Designing a minibinder against superoxide dismutase

The target is superoxide dismutase: MTFQLPELSYDYDALEPHIDSLTMEIHHSKHHAGYTSKLNAAIKDTEMEGKTIEDLLENYSDNPAVRNNGGGFWNHRFFWNLMCPGGGGSPDSELLVAIESAFGSFDNMKSEFAKAAMTRFGSGWAWLCVDSGGSLFICSTANQDNPLMDKSGTPILGIDVWEHAYYKKYGPGRGDYINAWWNVVDWPAVTTLFNSAN

The starting binder is: QLSEEEIDELEARLDERFERFQEGPGKGFSPEEQEKLFAFWRNLKVTILSFFAGDPEIAARNLAAFLRFIRTLSPEERALFLELLAE

Computed backbone of the complex, before any changes:
């Protein structure tokens, strides 16, 4: 079984002006496609062929090709699925209660998340995760690592802070990119993941 | 001009170099100094990436941003960051 580049549920220009269409096209059709093809090459003719991506990341991430290319495959699919045109605003219901419990307020959570994303040296990701007790926490990971690999938590939101994710529009302005990205977050989708993690 | 795959590889190699520097010579910096060092590195990195990606307008804009950032540093900060990164 081979992995396929997931289709986006929106056009490459649908996240403008927050994420530019040039970046979206390259990031999906070149970067994510490259991770997908290299992942397939890494598992071909091995016991890993036919396993789910989650199984590969949880159990085979000591293989560097699976770690990098499987992580890249999963991380980007996750990223696209938690953004939407007309997104932003705020969470509600159980997710908002959990955010307030863990961080004091939605604004405090955003501030701590942005700090994690800004202070990730080099390329990587910042995550909002659910721990084994059902509480929310924030972390970041290098390169294409993610919380599935070390089983530290269940991610429900993530931002790509590799410079390739933003430099064509924002140059070195990672902070401006993060601020704009809040406007495309699909909070209903994040809420669905939160509810599934409990 | 590099392909997008080669740009990813370059980005990863630049990050490895910065991480070794940060964990070595950069380890003794105050939190404020570390923020400036990271901003310096990010400006340099996107300038390098945009030159190799082959879009002259993006490359010129990112170089201009880097030069503007450098002007916000004191002469001592400029010399320190350039010397430390050249190691």
């Amino acid at each position: 079984m081979t992995f396929q580049l997931p289709e986006l549920s929106y056009d490459y220009d649908a996240l403008e002006p927050h994420i530019d269409s040039l970046t979206m096209e390259i990031h999906h059709s070149k970067h994510h496609a490259g991770y997908t093809s290299k992942l397939n090459a890494a598992i071909k003719d091995t016991e890993m062929e036919g396993k789910t991506i989650e199984d590969l990341l949880e159990n085979y991430s000591d293989n560097p090709a699976v770690r990098n290319n499987g992580g890249g495959f999963w991380n980007h699919r996750f990223f696209w699925n938690l953004m939407c045109p007309g997104g932003g605003g705020s969470p509600d219901s159980e997710l908002l209660v959990a955010i307030e419990s863990a961080f004091g307020s939605f604004d405090n959570m955003k501030s701590e998340f942005a700090k994690a994303a800004m202070t990730r040296f080099g390329s990587g990701w910042a995550w909002l995760c659910v721990d084994s007790g059902g509480s929310l926490f924030i972390c970041s990971t290098a390169n294409q690592d993610n919380p599935l690999m070390d089983k530290s938590g269940t991610p429900i939101l993530g931002i790509d802070v590799w410079e390739h994710a933003y430099y064509k529009k924002y140059g070195p302005g990672r902070g401006d990119y993060i601020n704009a990205w809040w406007n495309v977050v699909d909070w209903p989708a994040v809420t669905t993941l939160f509810n599934s993690a409990n | 001009q590099l392909s997008e795959e080669e740009i990813d590889e370059l980005e990863a190699r630049l990050d490895e170099r910065f991480e070794r520097f940060q964990e070595g010579p950069g380890k003794g910096f105050s939190p404020e100094e570390q923020e400036k060092l990271f901003a310096f590195w990010r400006n340099l990195k996107v300038t390098i990436l945009s030159f190799f990606a082959g879009d002259p307008e993006i490359a010129a804009r990112n170089l201009a941003a880097f030069l503007r950032f450098i002007r916000t540093l004191s002469p001592e900060e400029r010399a320190l960051f350039l010397e430390l990164l050249a190691e």

Every structure and outcome described here comes from computational prediction, and none has been measured.

1. What happens when the starting binder takes the mutations E9P, F38L, K45R and A65S? The result is a large predicted loss, so the starting design remains the parent, the best design so far. Binder R45 keeps the lysine's salt bridge to target E163 and hydrogen bond to target S123, but brings its positive charge near target R174. Binder L38 loses the phenylalanine's contact with R174, and S65 only grazes target P172. Proline may also distort the first helix, where binder E5 loses its salt bridge to target K38. The blame cannot be assigned to any one mutation.

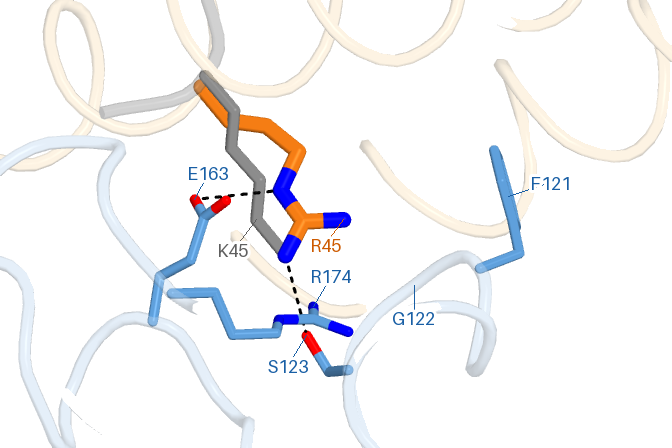
K45R beside target G122, S123, E163 and R174, with the old side chain in gray, the new one in orange and target residues in blue. Here and below, any dashes link polar atoms that lie close in one sampled model; some don't hold up in repeat predictions, and the text doesn't count them.

2. How does the parent respond to E4K, D8S, Q22F and R61K? This candidate is computed to be strongly unfavorable, and no reliable bound arrangement emerges. In the parent, binder E4 and D8 both hydrogen-bond to target H31, and D8 also bonds to target H164. Replacing both acids plausibly undoes this network, while a lysine at position 4 could be repelled by target K30. The binder also gives up Q22, which lay against target F121, and R61, which bonded to the backbone of target K168.

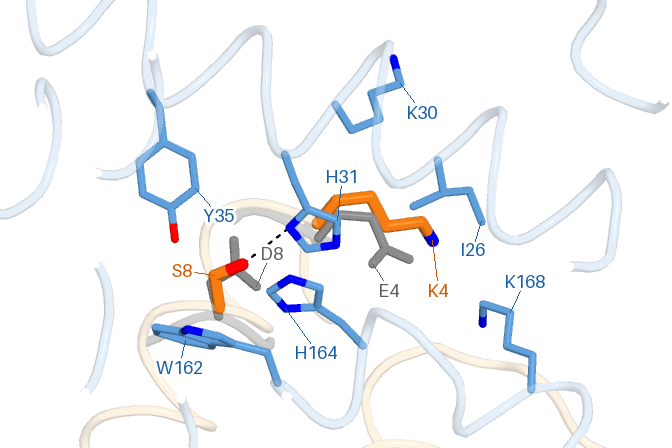
E4K and D8S with target I26, K30, H31, H164 and their neighbors.

3. What is the effect of E11N, R42V, L49Y and R61H? Predicted binding is essentially unchanged, and the parent stays. Binder N11 still bonds to target S123 but loses the bonds to target H164 and the E163 backbone. Binder V42 and H61 also forfeit hydrogen bonds to the target backbone. In return, like charges no longer meet at positions 11 and 42, and binder Y49 covers target E163 as well as Y167. These effects may cancel.

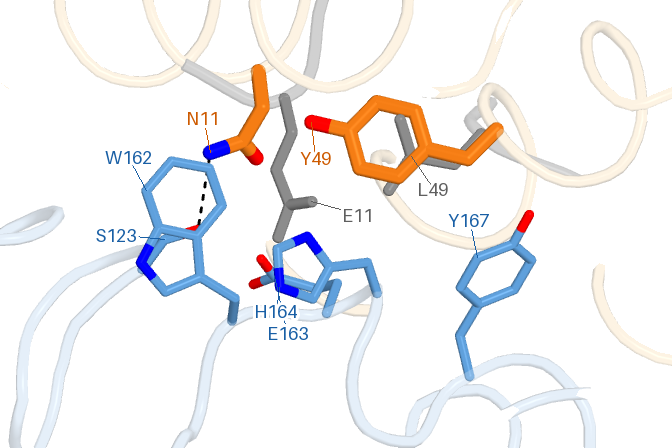
E11N and L49Y with target S123, W162, E163, H164 and Y167.

4. How does a candidate with K45H and N62K fare? It suffers a large predicted loss, and its placement on the target is uncertain. Binder K45 had reached target S123 and E163. Histidine is shorter and mostly uncharged, so it is unlikely to keep the salt bridge. Binder N62 only brushed target Y167, G171 and P172, but a longer lysine might crowd them, so either mutation could be responsible.

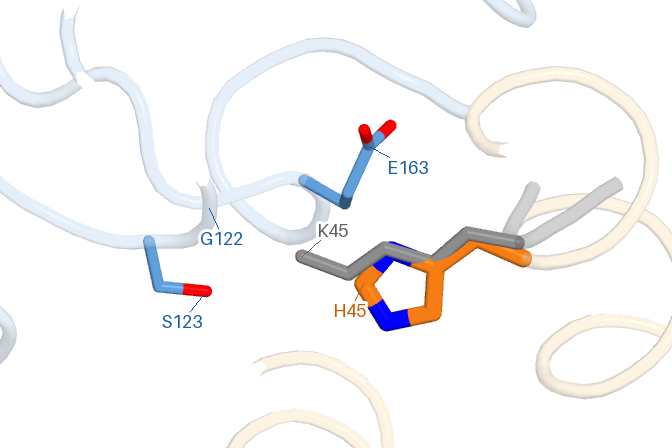
K45H with target G122, S123 and E163.

5. What do R42N and K45Q do together? The pair is computed to be unfavorable. Binder N42 keeps the hydrogen bond to the backbone of target P172 and adds one to target Y166. Binder Q45 still rests on target E163, but has neither the salt bridge nor the bond to target S123. A likely reading is that the new bond cannot make up for removing both positive charges beside E163.

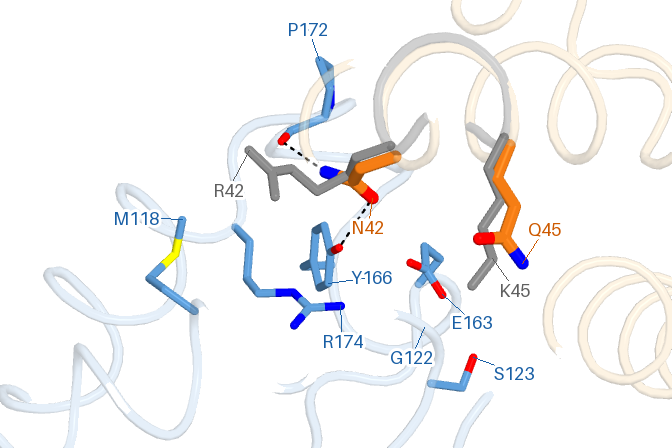
R42N and K45Q with target S123, E163, Y166, P172 and R174.

6. What about F38R alone? This is a predicted loss. Binder F38 lay against target F121 and R174, whereas arginine keeps only F121, and binder R42 slips away from target E163. An aromatic ring can pack against both a phenylalanine and an arginine, so it probably suits this site better than a flexible, positively charged chain.

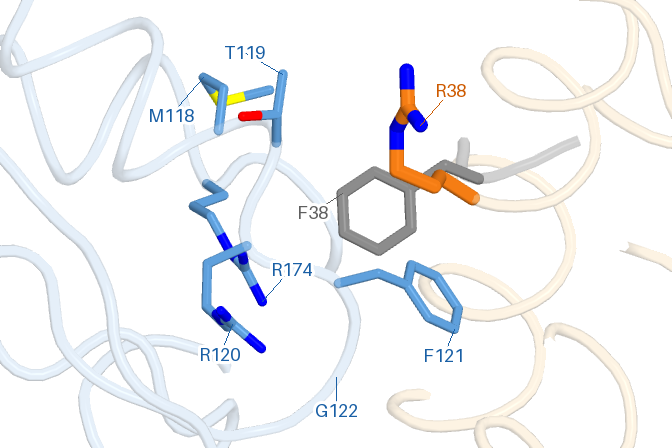
F38R with target F121, R174 and nearby residues.

7. And if the parent takes D8K together with F38R? The predicted loss is large, and the binder finds no dependable position on the target. Since F38R alone did less harm, D8K appears to add damage of its own. Aspartate can accept hydrogen bonds from target H31 and H164, which a longer, positively charged lysine cannot do.

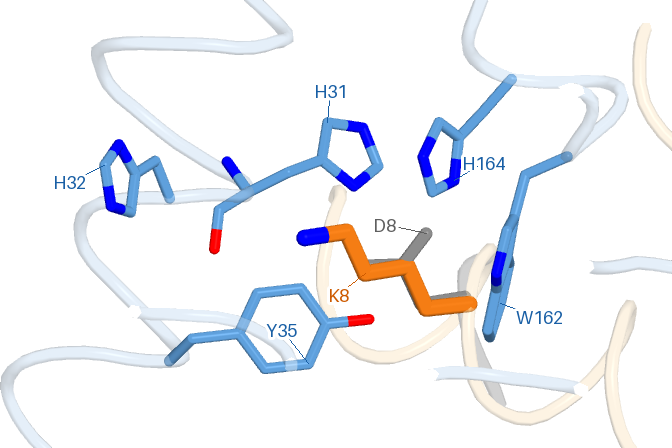
D8K, with the candidate laid onto the parent's pose, beside target H31, Y35, W162 and H164.

8. Where do E11I, Q22H, R42Y and I58M lead? They are computed to be unfavorable as a set. Binder I11 touches target W162, but its side chain cannot make the glutamate's hydrogen bonds, and binder H22 loses hold of target F121. Binder Y42 trades target E163 and P172 for bonds to R174 and the M118 backbone, while binder K45 loses its bond to target S123. Binder M58 adds contact with target Y167, apparently too little to compensate.

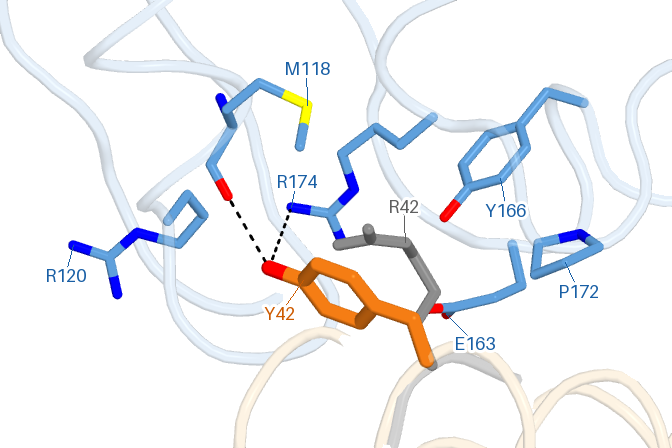
R42Y with target M118, E163, P172 and R174.

9. What follows from E11K and A12M? The pair brings a predicted gain, and this candidate becomes the parent. Binder A12 had no lasting contact, whereas methionine reaches target N143 and W162, laying a flexible nonpolar chain against the tryptophan ring. Binder K11 gives up the bonds to target H164 and the E163 backbone, but keeps S123 and no longer sets a negative charge beside E163. Binder E4 also exchanges its bond to target H31 for a salt bridge to target K168. Either mutation, or both, may supply the gain.

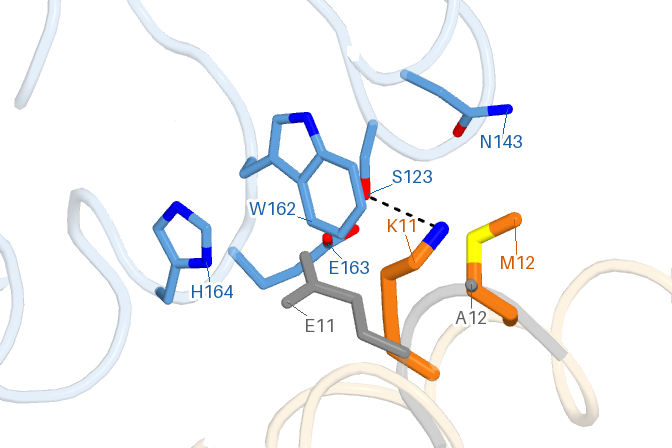
E11K and A12M with target S123, N143, W162, E163 and H164.

10. How does this parent respond to K45R and I58T? The combination is computed to be strongly unfavorable, with no trustworthy bound structure. Binder K45 formed a salt bridge with target E163, and I58 lay against target K168. Arginine preserves the charge but has a broader tip that may fit poorly, while threonine offers less nonpolar surface. Their separate effects are unknown.

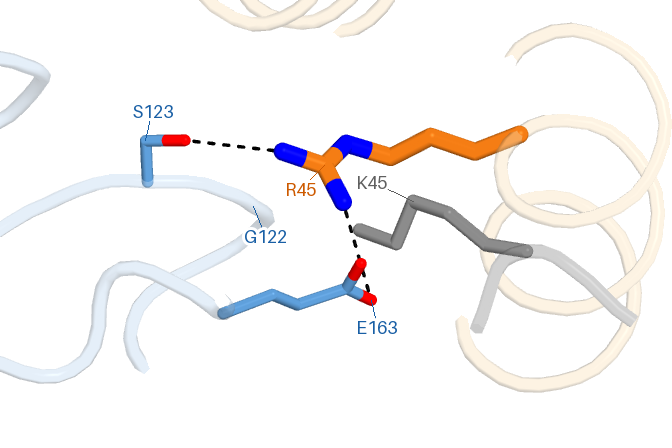
K45R with target G122, S123 and E163.

11. What comes of E5S and F18L? A predicted loss follows, and the parent stays. Binder S5 replaces the salt bridge to target K38 with a hydrogen bond, and binder L18 still meets target F121, though without an aromatic ring. Binder E4 swaps its salt bridge to target K168 for a bond to target H31. These modest shifts do not single out a cause.

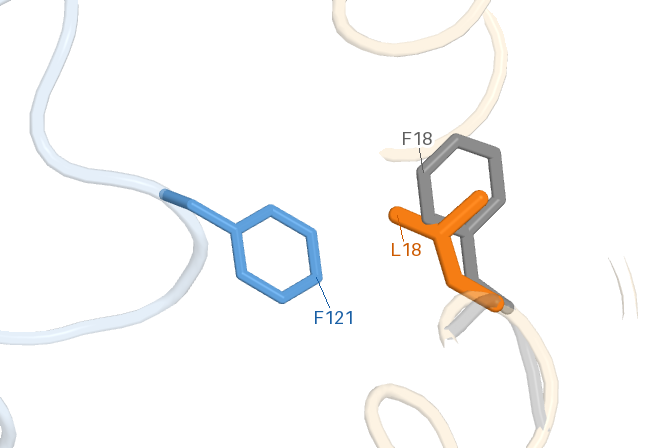
F18L with target F121.

12. What is expected of E4K, K11T, K45R and L49F? The predicted loss is large, and the binding arrangement cannot be established. Binder E4 had paired with target K168, so lysine would turn attraction into repulsion. Binder positions 11, 45 and 49 all touched target E163, and changing them together may disrupt the fit around it.

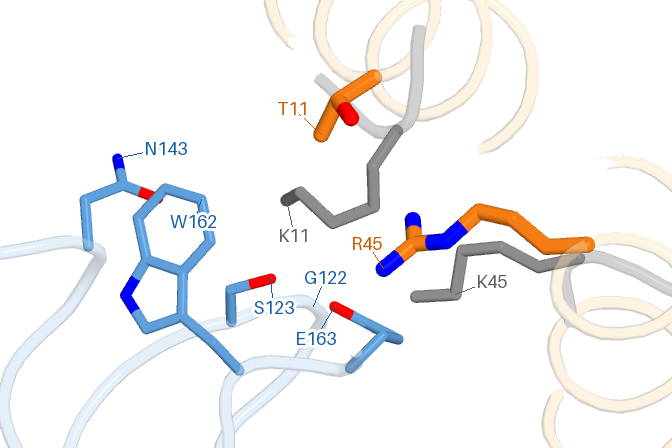
K11T and K45R, with the candidate laid onto the parent's pose, beside target S123, W162 and E163.

13. What does K11Q do by itself? It is computed to be favorable, making this candidate the parent. Binder Q11 loses the lysine's contact with target S123, keeps W162, and hydrogen-bonds to the backbone of target E163 and H164. Its amide can both donate and accept hydrogen bonds, which probably suits this backbone better than lysine's amine. Further along the helix, binder E4 returns from target K168 to its bond with H31.

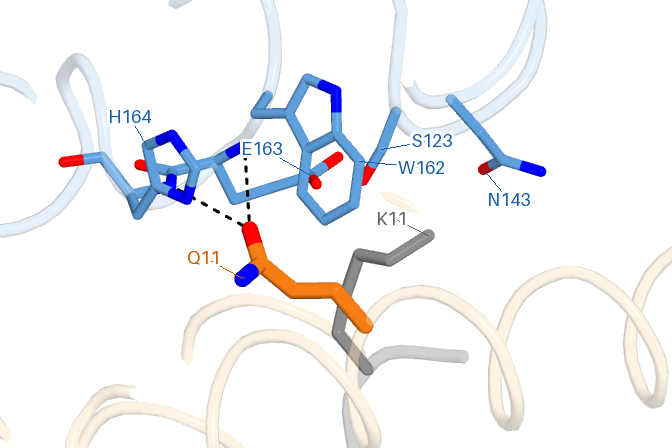
K11Q with target S123, W162, E163 and H164.

14. How do D55M and F66L affect the parent? The prediction is about neutral, so neither is kept. Binder M55, in a loop, gains contact with target K168, while position 66 stays clear of the target with either side chain. The added packing brings no evident benefit in this pairing.

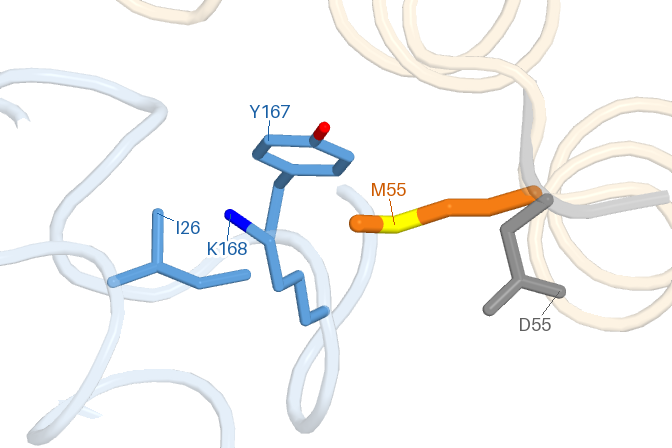
D55M with target I26, Y167 and K168.

15. What happens with E5S, F18G, L37F and F52E? Together they give a predicted gain, and all four pass into the new parent. Binder G18 all but loses contact with target F121, but F37 now reaches that ring, as does binder Q22. Removing one phenylalanine may make room for another to approach from the second helix. Binder S5 loses the salt bridge to target K38, and E52 has no lasting target contact, so the contacts show no benefit from those two. No mutation can be credited alone.

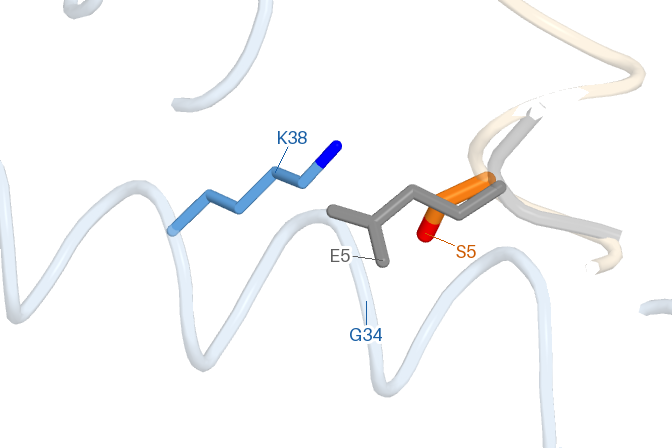
E5S with target G34 and K38.

16. What results from Q11E, E23A, N43A and D55M? Predicted binding hardly moves, and the parent stays. Binder E11 keeps the glutamine's backbone bonds and adds a bond to target S123, but places its charge near target E163, which may offset the addition. Binder M55 replaces a salt bridge to target K168 with packing, A43 still touches target P172, and position 23 remains off the interface.

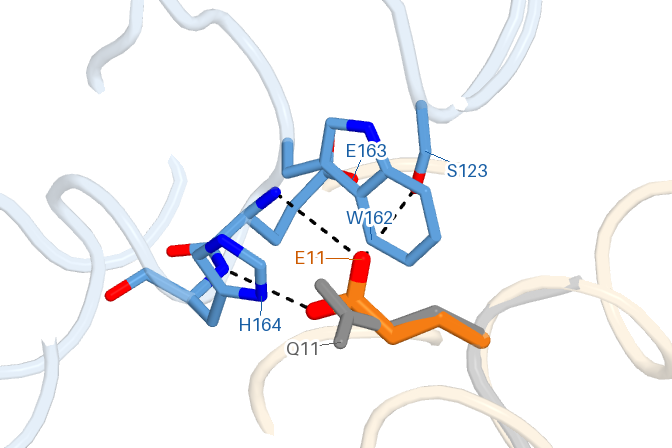
Q11E with target S123, W162, E163 and H164.

The best design overall is candidate 15, which carries E5S, E11Q, A12M, F18G, L37F and F52E. It is a large predicted gain over the start, and its interface is modelled with confidence.

Its sequence is: QLSESEIDELQMRLDERGERFQEGPGKGFSPEEQEKFFAFWRNLKVTILSFEAGDPEIAARNLAAFLRFIRTLSPEERALFLELLAE

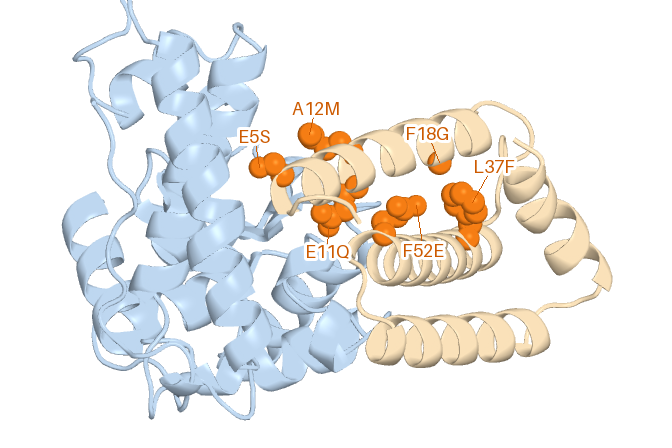
The final complex, with the target in pale blue, the binder in pale orange and side chains that differ from the start as orange spheres.

What does this target want from a binder? Along the first helix, the predictions favor acids at binder positions 4 and 8, facing target H31 and, for D8, also Y35 and H164. At position 11 they favor a side chain that hydrogen-bonds to the backbone of target E163 and H164: glutamine outperforms lysine, and glutamate appears tolerated. Methionine at position 12 supplies packing against target N143 and W162, though it was never introduced alone.

On the second helix, the predictions favor lysine at binder position 45, paired with target E163 and bonded to S123. Every candidate that replaced it fared worse, even with arginine, although each carried other mutations. Aromatic side chains suit target F121, which the best design meets with binder F37, F38 and W41. Binder V46, L49, I58 and A65 provide nonpolar cover across target Y167, K168, G171 and P172, while binder positions 42 and 61 seem more tolerant of change.

The predictions most directly disfavor arginine at binder position 38 and lysine at position 8. With less certainty, they also argue against lysine at position 4, a purely nonpolar side chain at position 11, and any replacement of K45.